The target was an AP2 domain protein from Methanobrevibacter filiformis.

Target sequence: MSTSEHKNVYYNKKTNKWVAILTKKEKIIFKEHFKTENDAYLAVEEKKKELESNKDTSLIRTVKPFGGAGAHVNLPKKLIGKTVRIIIEE

Starting minibinder sequence: SSGGISRDDLINLVKFVAQNGPNPEEFAKELKKEFGPKSEEEALEALIDKVKNADDDQQEDLLAVLNQFIDGDITAREAGKIIKNIFS

Modelled complex:
Amino acid sequence: MSTSEHKNVYYNKKTNKWVAILTKKEKIIFKEHFKTENDAYLAVEEKKKELESNKDTSLIRTVKPFGGAGAHVNLPKKLIGKTVRIIIEE
Amino acid sequence: SSGGISRDDLINLVKFVAQNGPNPEEFAKELKKEFGPKSEEEALEALIDKVKNADDDQQEDLLAVLNQFIDGDITAREAGKIIKNIFS
Repeated sequence: MSTSEHKNVYYNKKTNKWVAILTKKEKIIFKEHFKTENDAYLAVEEKKKELESNKDTSLIRTVKPFGGAGAHVNLPKKLIGKTVRIIIEE
Repeated sequence: SSGGISRDDLINLVKFVAQNGPNPEEFAKELKKEFGPKSEEEALEALIDKVKNADDDQQEDLLAVLNQFIDGDITAREAGKIIKNIFS
């Protein structure tokens, strides 16, 4: 099925290192350097699994007071422009 | 010079994507969109000029984006926006 074990893994001959790079939603979201191709590939696969798991895992934050009459919650900058569903715990 | 990611190899890859990639017309359109009011040809030349002056990180990022576009993992629109961000 796979056409290459080099997906998302690139060799930099200048530094003699393998670069693992993932892009998502118009951004580079993961970049690491490794001595071997296999280590870079494994890192990409682990990151892909982590990202897929985070889609299934809710982000938990504590709502705090803001402006006397309101409330707010800090969210990661990567969520700017996104629509979120809020589930109140307990 | 020799070894590592070559600027010339990267420039040739940019030209390949623009001429013989999976969606060369869409790539050119999205590149023009991100590089301002230039023609598609001028936008391509602007990208090539950026590669000539790119540091190692920018070269690595561009190489990854172009290969992911060739592989079909990202669209021309996504590629164009990432390329703009690499050089902004």

Every structure and outcome described here came from a computational prediction, and none was measured in a laboratory.

## Variant 1: Gly4→Ser

Grafting Gly4→Ser onto the starting design, the first baseline, left its predicted grip on the target unchanged. Gly4, in the binder's first helix, had only grazed target Lys13. The variant could not be placed on the target with confidence, so the serine's contacts were uncertain, and glycine stayed.

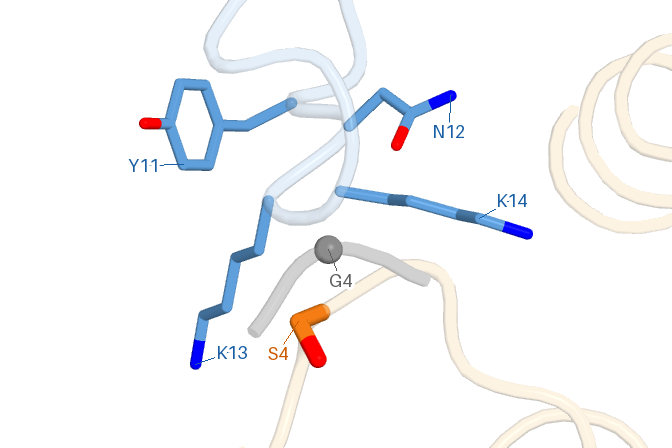
Gly4→Ser, with the variant laid onto the earlier pose, showing the old residue in gray, the new in orange, and target Tyr11, Asn12, Lys13 and Lys14 in blue. In every panel, a dashed line is a polar contact in that particular model; a bond that most other predictions lack is treated as absent in the text.

## Variant 2: Leu63→Phe

By the model's reckoning, the Leu63→Phe variant was a far stronger binder than the baseline. Leu63, on binder helix 4, had rested against target Tyr10. Phenylalanine kept that contact and also reached target Thr3, suggesting that a broad aromatic ring covered this patch better than a branched chain. Elsewhere, binder Ile5 gained contact with target Tyr10 and Tyr11, and binder Asp9 formed a salt bridge with target Lys13. This variant became the baseline.

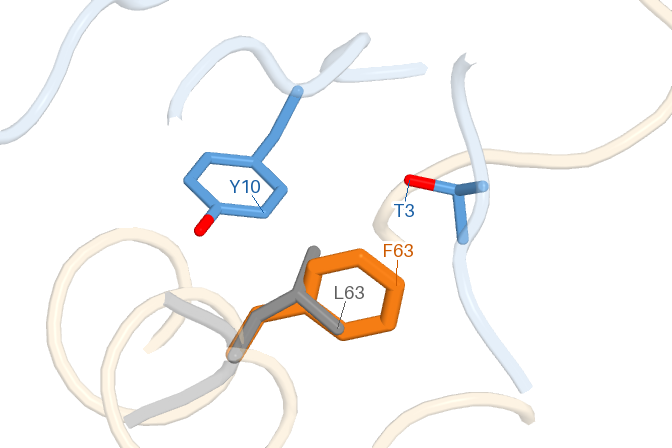
Leu63→Phe beside target Thr3 and Tyr10.

## Variant 3: Gln68→Glu

What Gln68→Glu produced was weaker predicted binding. On helix 4, the glutamine had made hydrogen bonds to target Tyr10, Thr23 and the backbone of Ile21. Glutamate held on to Thr23 and added bonds to its backbone and to target Asn8, but gave up those to Tyr10 and Ile21. Binder Ile5 also lost touch with target Asn12.

Glutamine's amide can both donate and accept hydrogen bonds, whereas a charged glutamate can only accept them. Losing the donor probably cost more than the new bonds repaid, and Gln68 was kept.

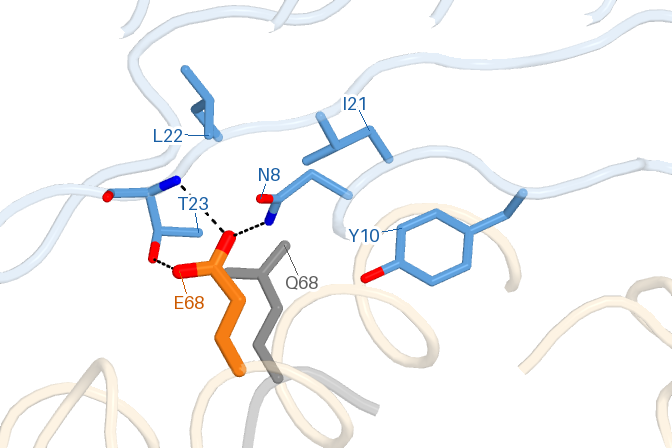
Gln68→Glu among target Asn8, Tyr10, Ile21, Leu22 and Thr23.

## Variant 4: Asp55→Ser and Gln68→Glu

Adding Asp55→Ser and Gln68→Glu to the baseline loosened its modelled grip. Position 55, in a binder loop, made no lasting target contact with either side chain. Glu68 again bonded to target Asn8 and Thr23 while forfeiting Tyr10 and the Ile21 backbone, and binder Ile82 parted from target Lys27. Since Gln68→Glu had done harm alone, it was the likely cause here. Neither substitution was kept.

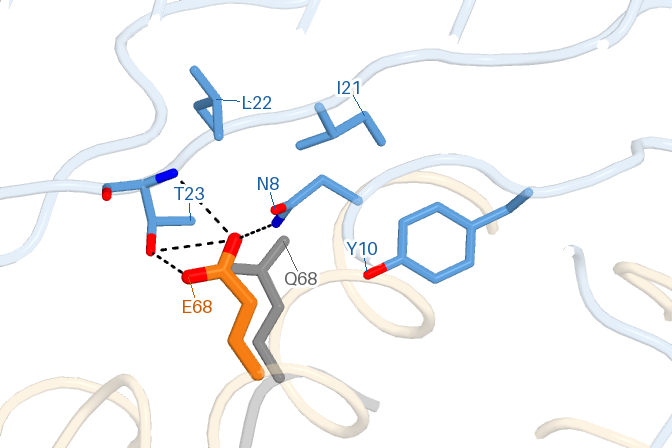
Gln68→Glu in the double variant, with target Asn8, Tyr10, Ile21, Leu22 and Thr23.

## Variant 5: Asn85→Gln

As the model saw it, the Asn85→Gln variant was about as good a binder as the baseline. Asn85, on helix 5, had just brushed target Glu26, and the longer glutamine made a hydrogen bond to that residue's backbone. Such a bond may earn little, because both partners must give up bonds to water to form it. The baseline stood.

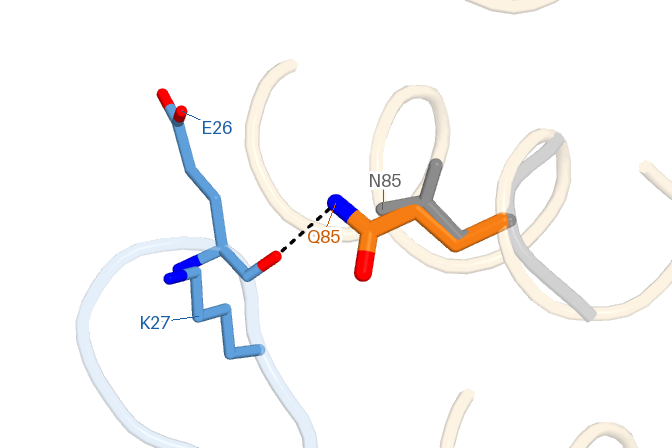
Asn85→Gln near target Glu26 and Lys27.

## Variant 6: Asp61→Glu and Glu78→Ala

Together, Asp61→Glu and Glu78→Ala produced tighter predicted binding. On helix 4, Asp61 had lain against target Ile28 and formed a salt bridge with target Lys31. Glutamate, one carbon longer, kept both interactions and also nestled against the lysine. On helix 5, position 78 touched target Glu26 before and after, but alanine removed a negative charge beside that acidic residue.

Better packing, reduced repulsion or both could have explained the gain, as neither substitution was tested alone. It came despite the loss of binder Asp9's salt bridge to target Lys13 and binder Asp57's backbone hydrogen bond to Lys31. Both substitutions joined Phe63 in the baseline.

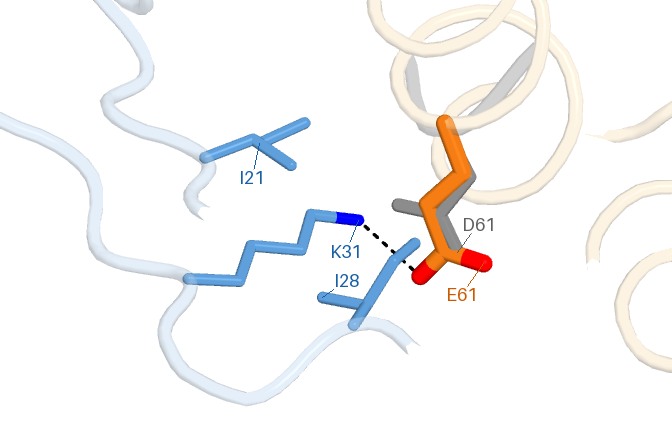
Asp61→Glu with target Ile21, Ile28 and Lys31.

## Variant 7: Glu60→Leu

Putting Glu60→Leu into the baseline greatly loosened its predicted hold. From helix 4, Glu60 had made hydrogen bonds to target Asn12 and His33, paired its charge with Lys31, and fitted against Val19, Lys31 and His33. Leucine can supply neither the charge nor those hydrogen bonds, a plausible reason why no reliable bound arrangement emerged. Glu60 stayed.

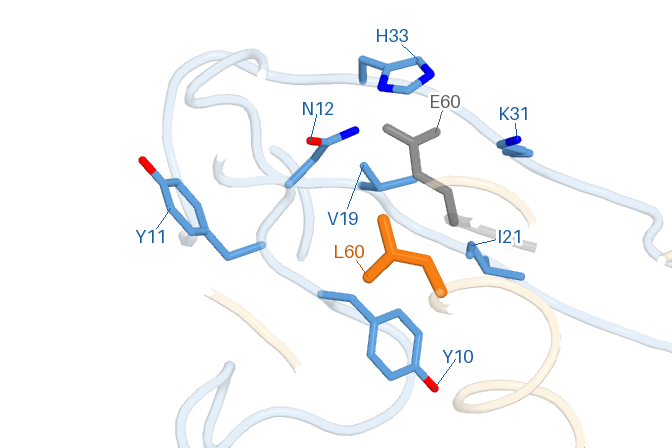
Glu60→Leu amid target residues including Asn12, Val19, Lys31 and His33.

## Variant 8: Gly4→Ser and Asn85→Gln

The variant combining Gly4→Ser and Asn85→Gln was computed to bind about as well as the baseline. Gly4 by now skimmed target Thr3 and Tyr11, whereas serine leaned on target Lys13. Gln85 again bonded to the backbone of target Glu26, where asparagine had no stable contact, while binder Asp71 lost contact with target Lys7. Two individually neutral substitutions stayed neutral together, and neither was retained.

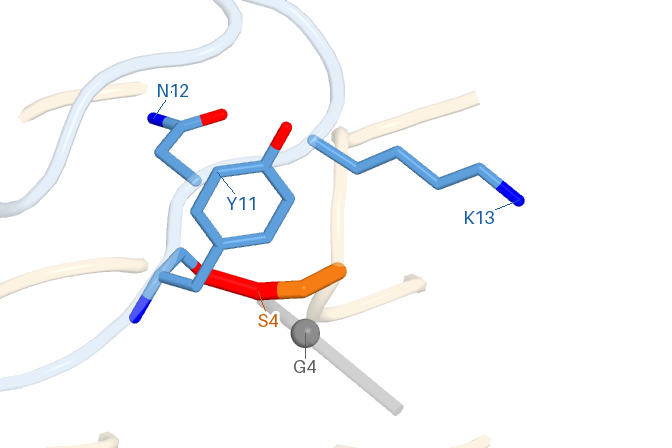
Gly4→Ser beside target Tyr11, Asn12 and Lys13.

## Variant 9: Ala46→Leu

What Ala46→Leu yielded was essentially unaltered predicted binding. This position lay on helix 3, and neither side chain engaged the target consistently, so the added hydrophobic bulk presumably had no target surface to cover. The contact between binder Asp71 and target Lys7 again disappeared without evident cost. Alanine remained.

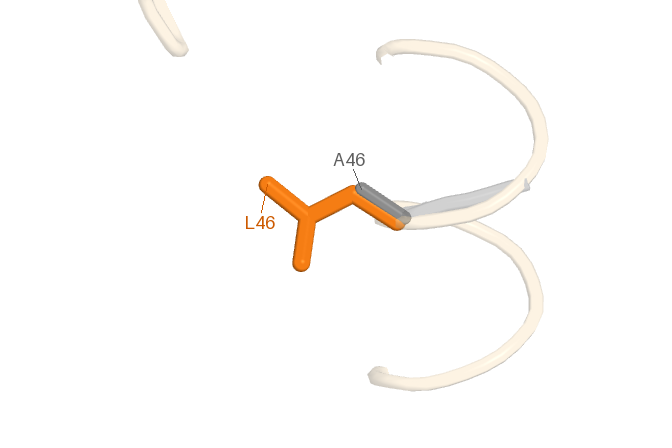
Ala46→Leu, with no target residue close enough to be drawn.

## Variant 10: Gly4→Ser and Gln59→Glu

Grafting Gly4→Ser and Gln59→Glu onto the baseline left its expected grip much the same. Ser4 only grazed target Lys13. On helix 4, Gln59 had lacked a regular partner, and glutamate formed a salt bridge with target Lys14. Meanwhile, binder Ile5 lost a backbone-to-backbone hydrogen bond with target Tyr11, and binder Asp71 left target Lys7. The new bridge may have been worth little or been offset by these losses. The baseline was kept.

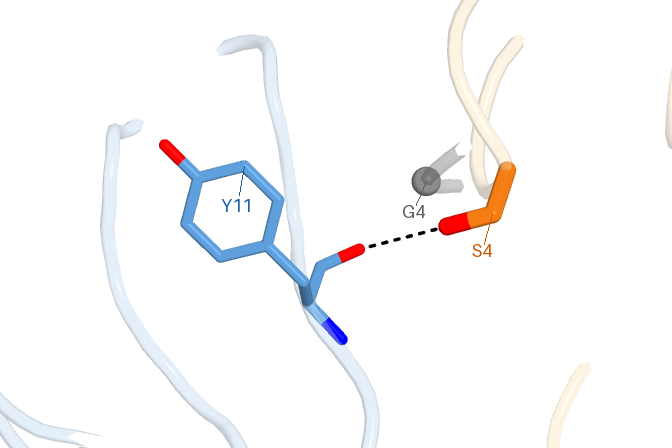
Gly4→Ser near target Tyr11.

## Variant 11: Gly4→Ser and Ile74→Leu

By the model's estimate, the variant with Gly4→Ser and Ile74→Leu roughly matched the baseline. This time Ser4 found no persistent partner. At binder loop position 74, leucine scarcely reached target Thr23, just like isoleucine, so reshaping this side chain probably mattered little. Binder Ile5's backbone bond to target Tyr11 and binder Asp71's contact with target Lys7 were again absent. Neither substitution went forward.

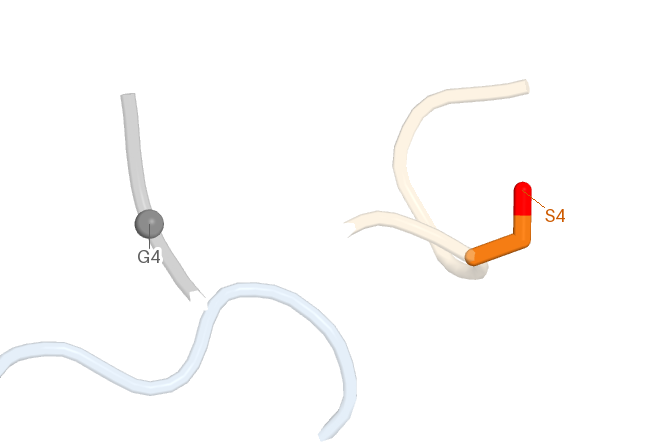
Gly4→Ser, with the old binder laid onto the new pose and no target residue near enough to draw.

## Variant 12: Asp73→Glu and Ile74→Val

What Asp73→Glu and Ile74→Val gave was about the same modelled binding. In this binder loop, Asp73's salt bridge to target Lys7 gave way to a hydrogen bond between Glu73 and target Asn8, possibly an even trade. The smaller Val74 still brushed target Thr23, and binder Asp71 lost its contact with Lys7. The baseline did not change.

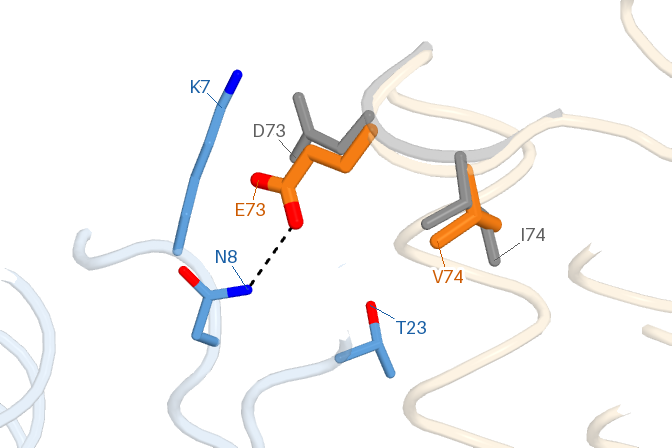
Asp73→Glu and Ile74→Val with target Lys7, Asn8 and Thr23.

## Variant 13: Glu60→Ser and Glu61→Gln

Introducing Glu60→Ser and Glu61→Gln sharply weakened the baseline's predicted grip. Both glutamates had formed salt bridges with target Lys31, and both replacements were uncharged. Serine was probably also too short to span target Asn12 and His33 as Glu60 had. With no trustworthy pose, these explanations rested on the old contacts, and the damage could not be divided between the substitutions. Both were discarded.

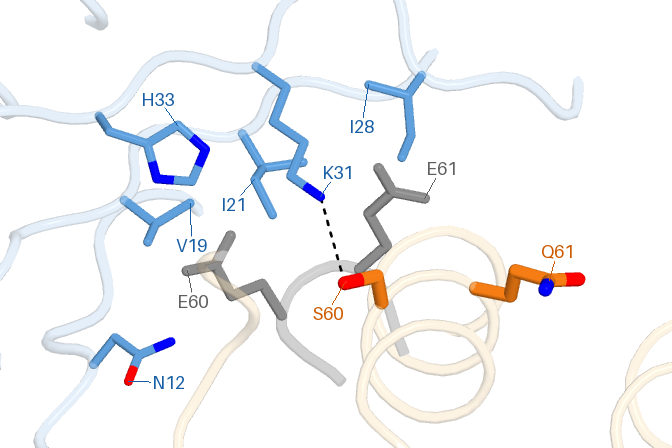
Glu60→Ser and Glu61→Gln with target Asn12, Val19, Ile21, Ile28, Lys31 and His33.

## Variant 14: Gly3→Ser and Gly4→Ser

In the model's view, the Gly3→Ser and Gly4→Ser variant bound about as well as the baseline. At the start of helix 1, position 3 swapped a glancing contact with target Tyr11 for one with target Met1. Ser4 settled against target Lys13, and binder Asp71 came away from target Lys7. Small polar side chains seemed to add little here, and both glycines stayed.

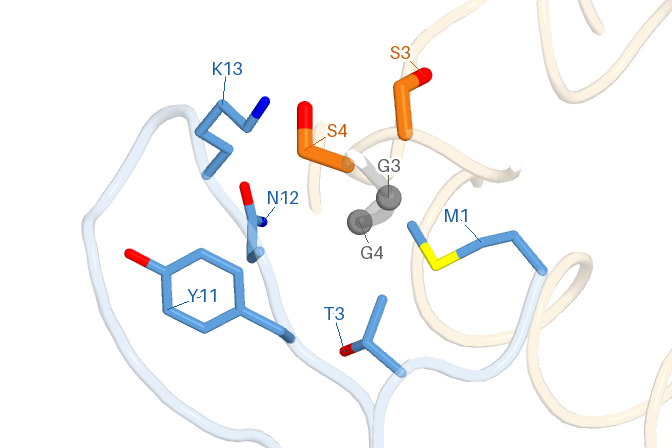
Gly3→Ser and Gly4→Ser with target Met1, Thr3, Tyr11, Asn12 and Lys13.

## Variant 15: Glu61→Phe and Asp73→Glu

What Glu61→Phe and Asp73→Glu produced was far weaker predicted binding, with no dependable placement on the target. Asp73, the partner of target Lys7, had been changed to glutamate without apparent harm in variant 12, so suspicion fell on Phe61, although it was not tested alone. A bulky ring there could not replace the salt bridge to target Lys31 and might have crowded target Ile28. The pair was rejected.

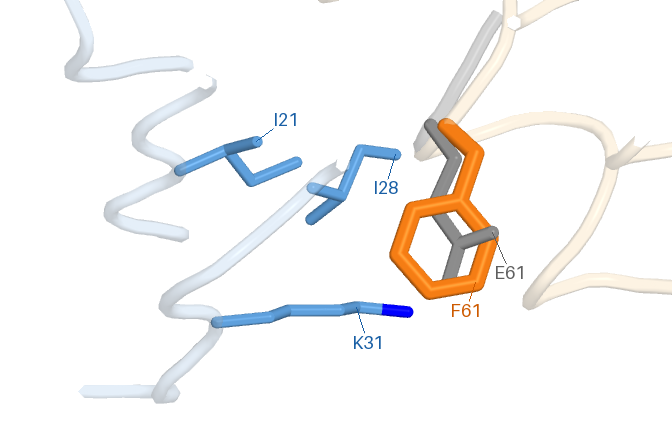
Glu61→Phe beside target Ile21, Ile28 and Lys31.

## Variant 16: Glu60→Arg

Placing Glu60→Arg in the baseline severely loosened its computed hold, and the bound arrangement became uncertain. Arginine would bring a long, positive side chain to the site where glutamate had paired with target Lys31 and bonded to Asn12 and His33. Repulsion may have contributed, but the uncharged leucine and serine variants had also fared badly, so the missing carboxylate was the simplest shared explanation. Glu60 was retained.

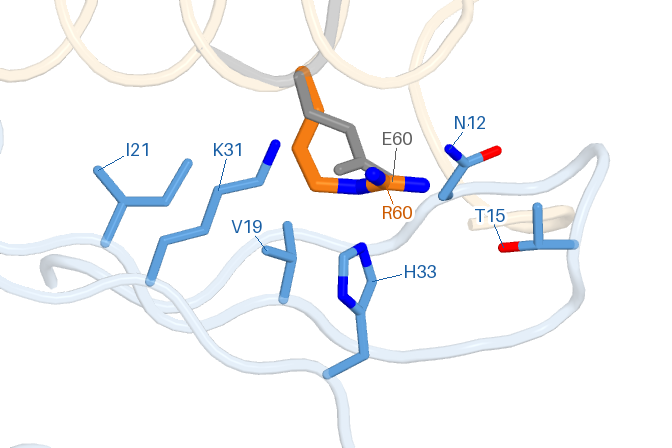
Glu60→Arg, with the variant laid onto the earlier pose, among target Asn12, Thr15, Val19, Ile21, Lys31 and His33.

## Variant 17: Ser2→Asp

By the model's reckoning, the Ser2→Asp variant was on a par with the baseline. Ser2, in the binder's opening loop, had made only faint contact with target Lys13, whereas aspartate lay against it and formed a salt bridge. Chain ends tend to be mobile and well hydrated, which may have limited the value of this pairing. Serine stayed.

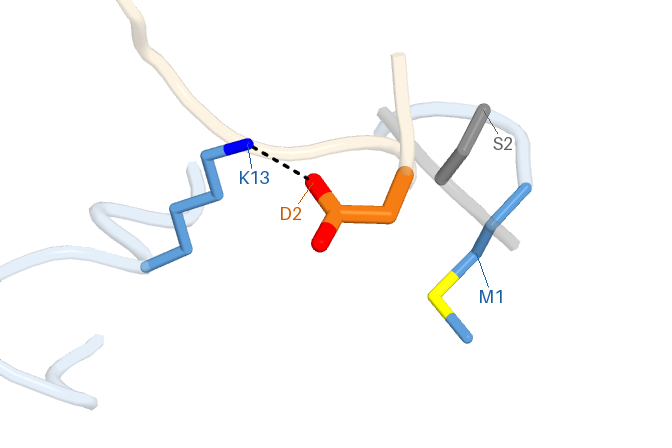
Ser2→Asp near target Met1 and Lys13.

## Variant 18: Ile5→Gly and Phe16→Tyr

What Ile5→Gly and Phe16→Tyr brought was tighter predicted binding. Both lay in helix 1. Ile5 had rested on target Tyr11 and Asn12 and shared a backbone hydrogen bond with Tyr11, yet glycine kept no lasting contact, and position 16 had none before or after.

Elsewhere, binder Asp57 regained its backbone hydrogen bond to target Lys31 and binder Glu60 met target Met1, while binder Asn67 and Asp71 lost contact with target Tyr10 and Lys7, respectively. The binder may have settled a little differently, but the contacts did not clearly explain the gain, and neither substitution could be credited alone. Both were carried forward.

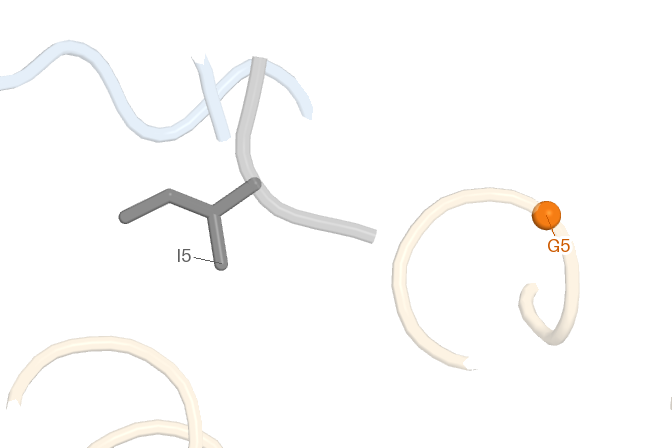
Ile5→Gly, with the old binder laid onto the new pose and no target residue within drawing range.

## The resulting design

Variant 18 was the best overall, carrying Ile5→Gly, Phe16→Tyr, Asp61→Glu, Leu63→Phe and Glu78→Ala. It was predicted to bind far better than the starting design, and its interface was modelled with confidence.

Final sequence: SSGGGSRDDLINLVKYVAQNGPNPEEFAKELKKEFGPKSEEEALEALIDKVKNADDDQQEELFAVLNQFIDGDITARAAGKIIKNIFS

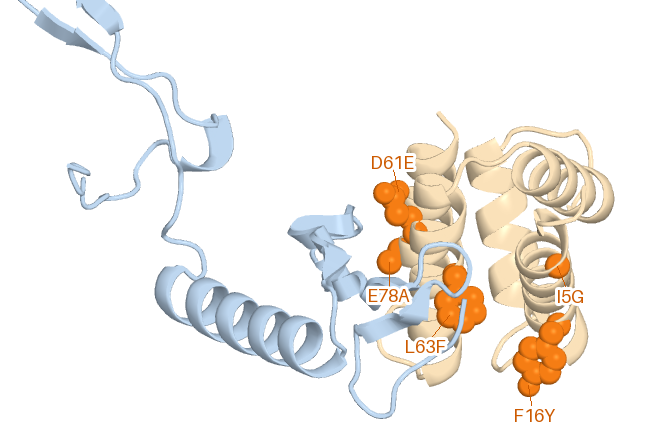
The whole final complex, with the target in pale blue, the binder in pale orange and the side chains that differ from the start as orange spheres.

## What the target wanted from a binder

The predictions favored an interface carried by binder helix 4. Its acidic residues met the target's lysines, with Asp56 pairing with Lys14, and Asp57, Glu60 and Glu61 gathering around Lys31. Glutamate appeared especially important at position 60, where it also bonded to target Asn12 and His33. An aromatic ring at position 63 gave the clearest single gain and ultimately covered target Met1, Ser2, Thr3 and Tyr10. The small Ala64, never varied, fitted against target Tyr10 and Ile21, while a neutral amide at position 68 linked target Tyr10, Thr23 and the Ile21 backbone.

Helix 5 supported this core. Binder Arg77, Ala78 and Lys81 offered basic or small neutral side chains to target Glu26, and the hydrophobic Ile82 lay against target Thr23, Glu26, Lys27 and Ile28, although none of these binder positions was tested alone.

The predictions argued against replacing Glu60 or making position 68 acidic and, less directly, against removing the charge at position 61. Extra salt bridges or hydrogen bonds from positions 2, 59 and 85 brought no clear benefit. The favored binder kept its acids around target Lys31, its glutamine beside target Thr23 and an aromatic ring against target Tyr10.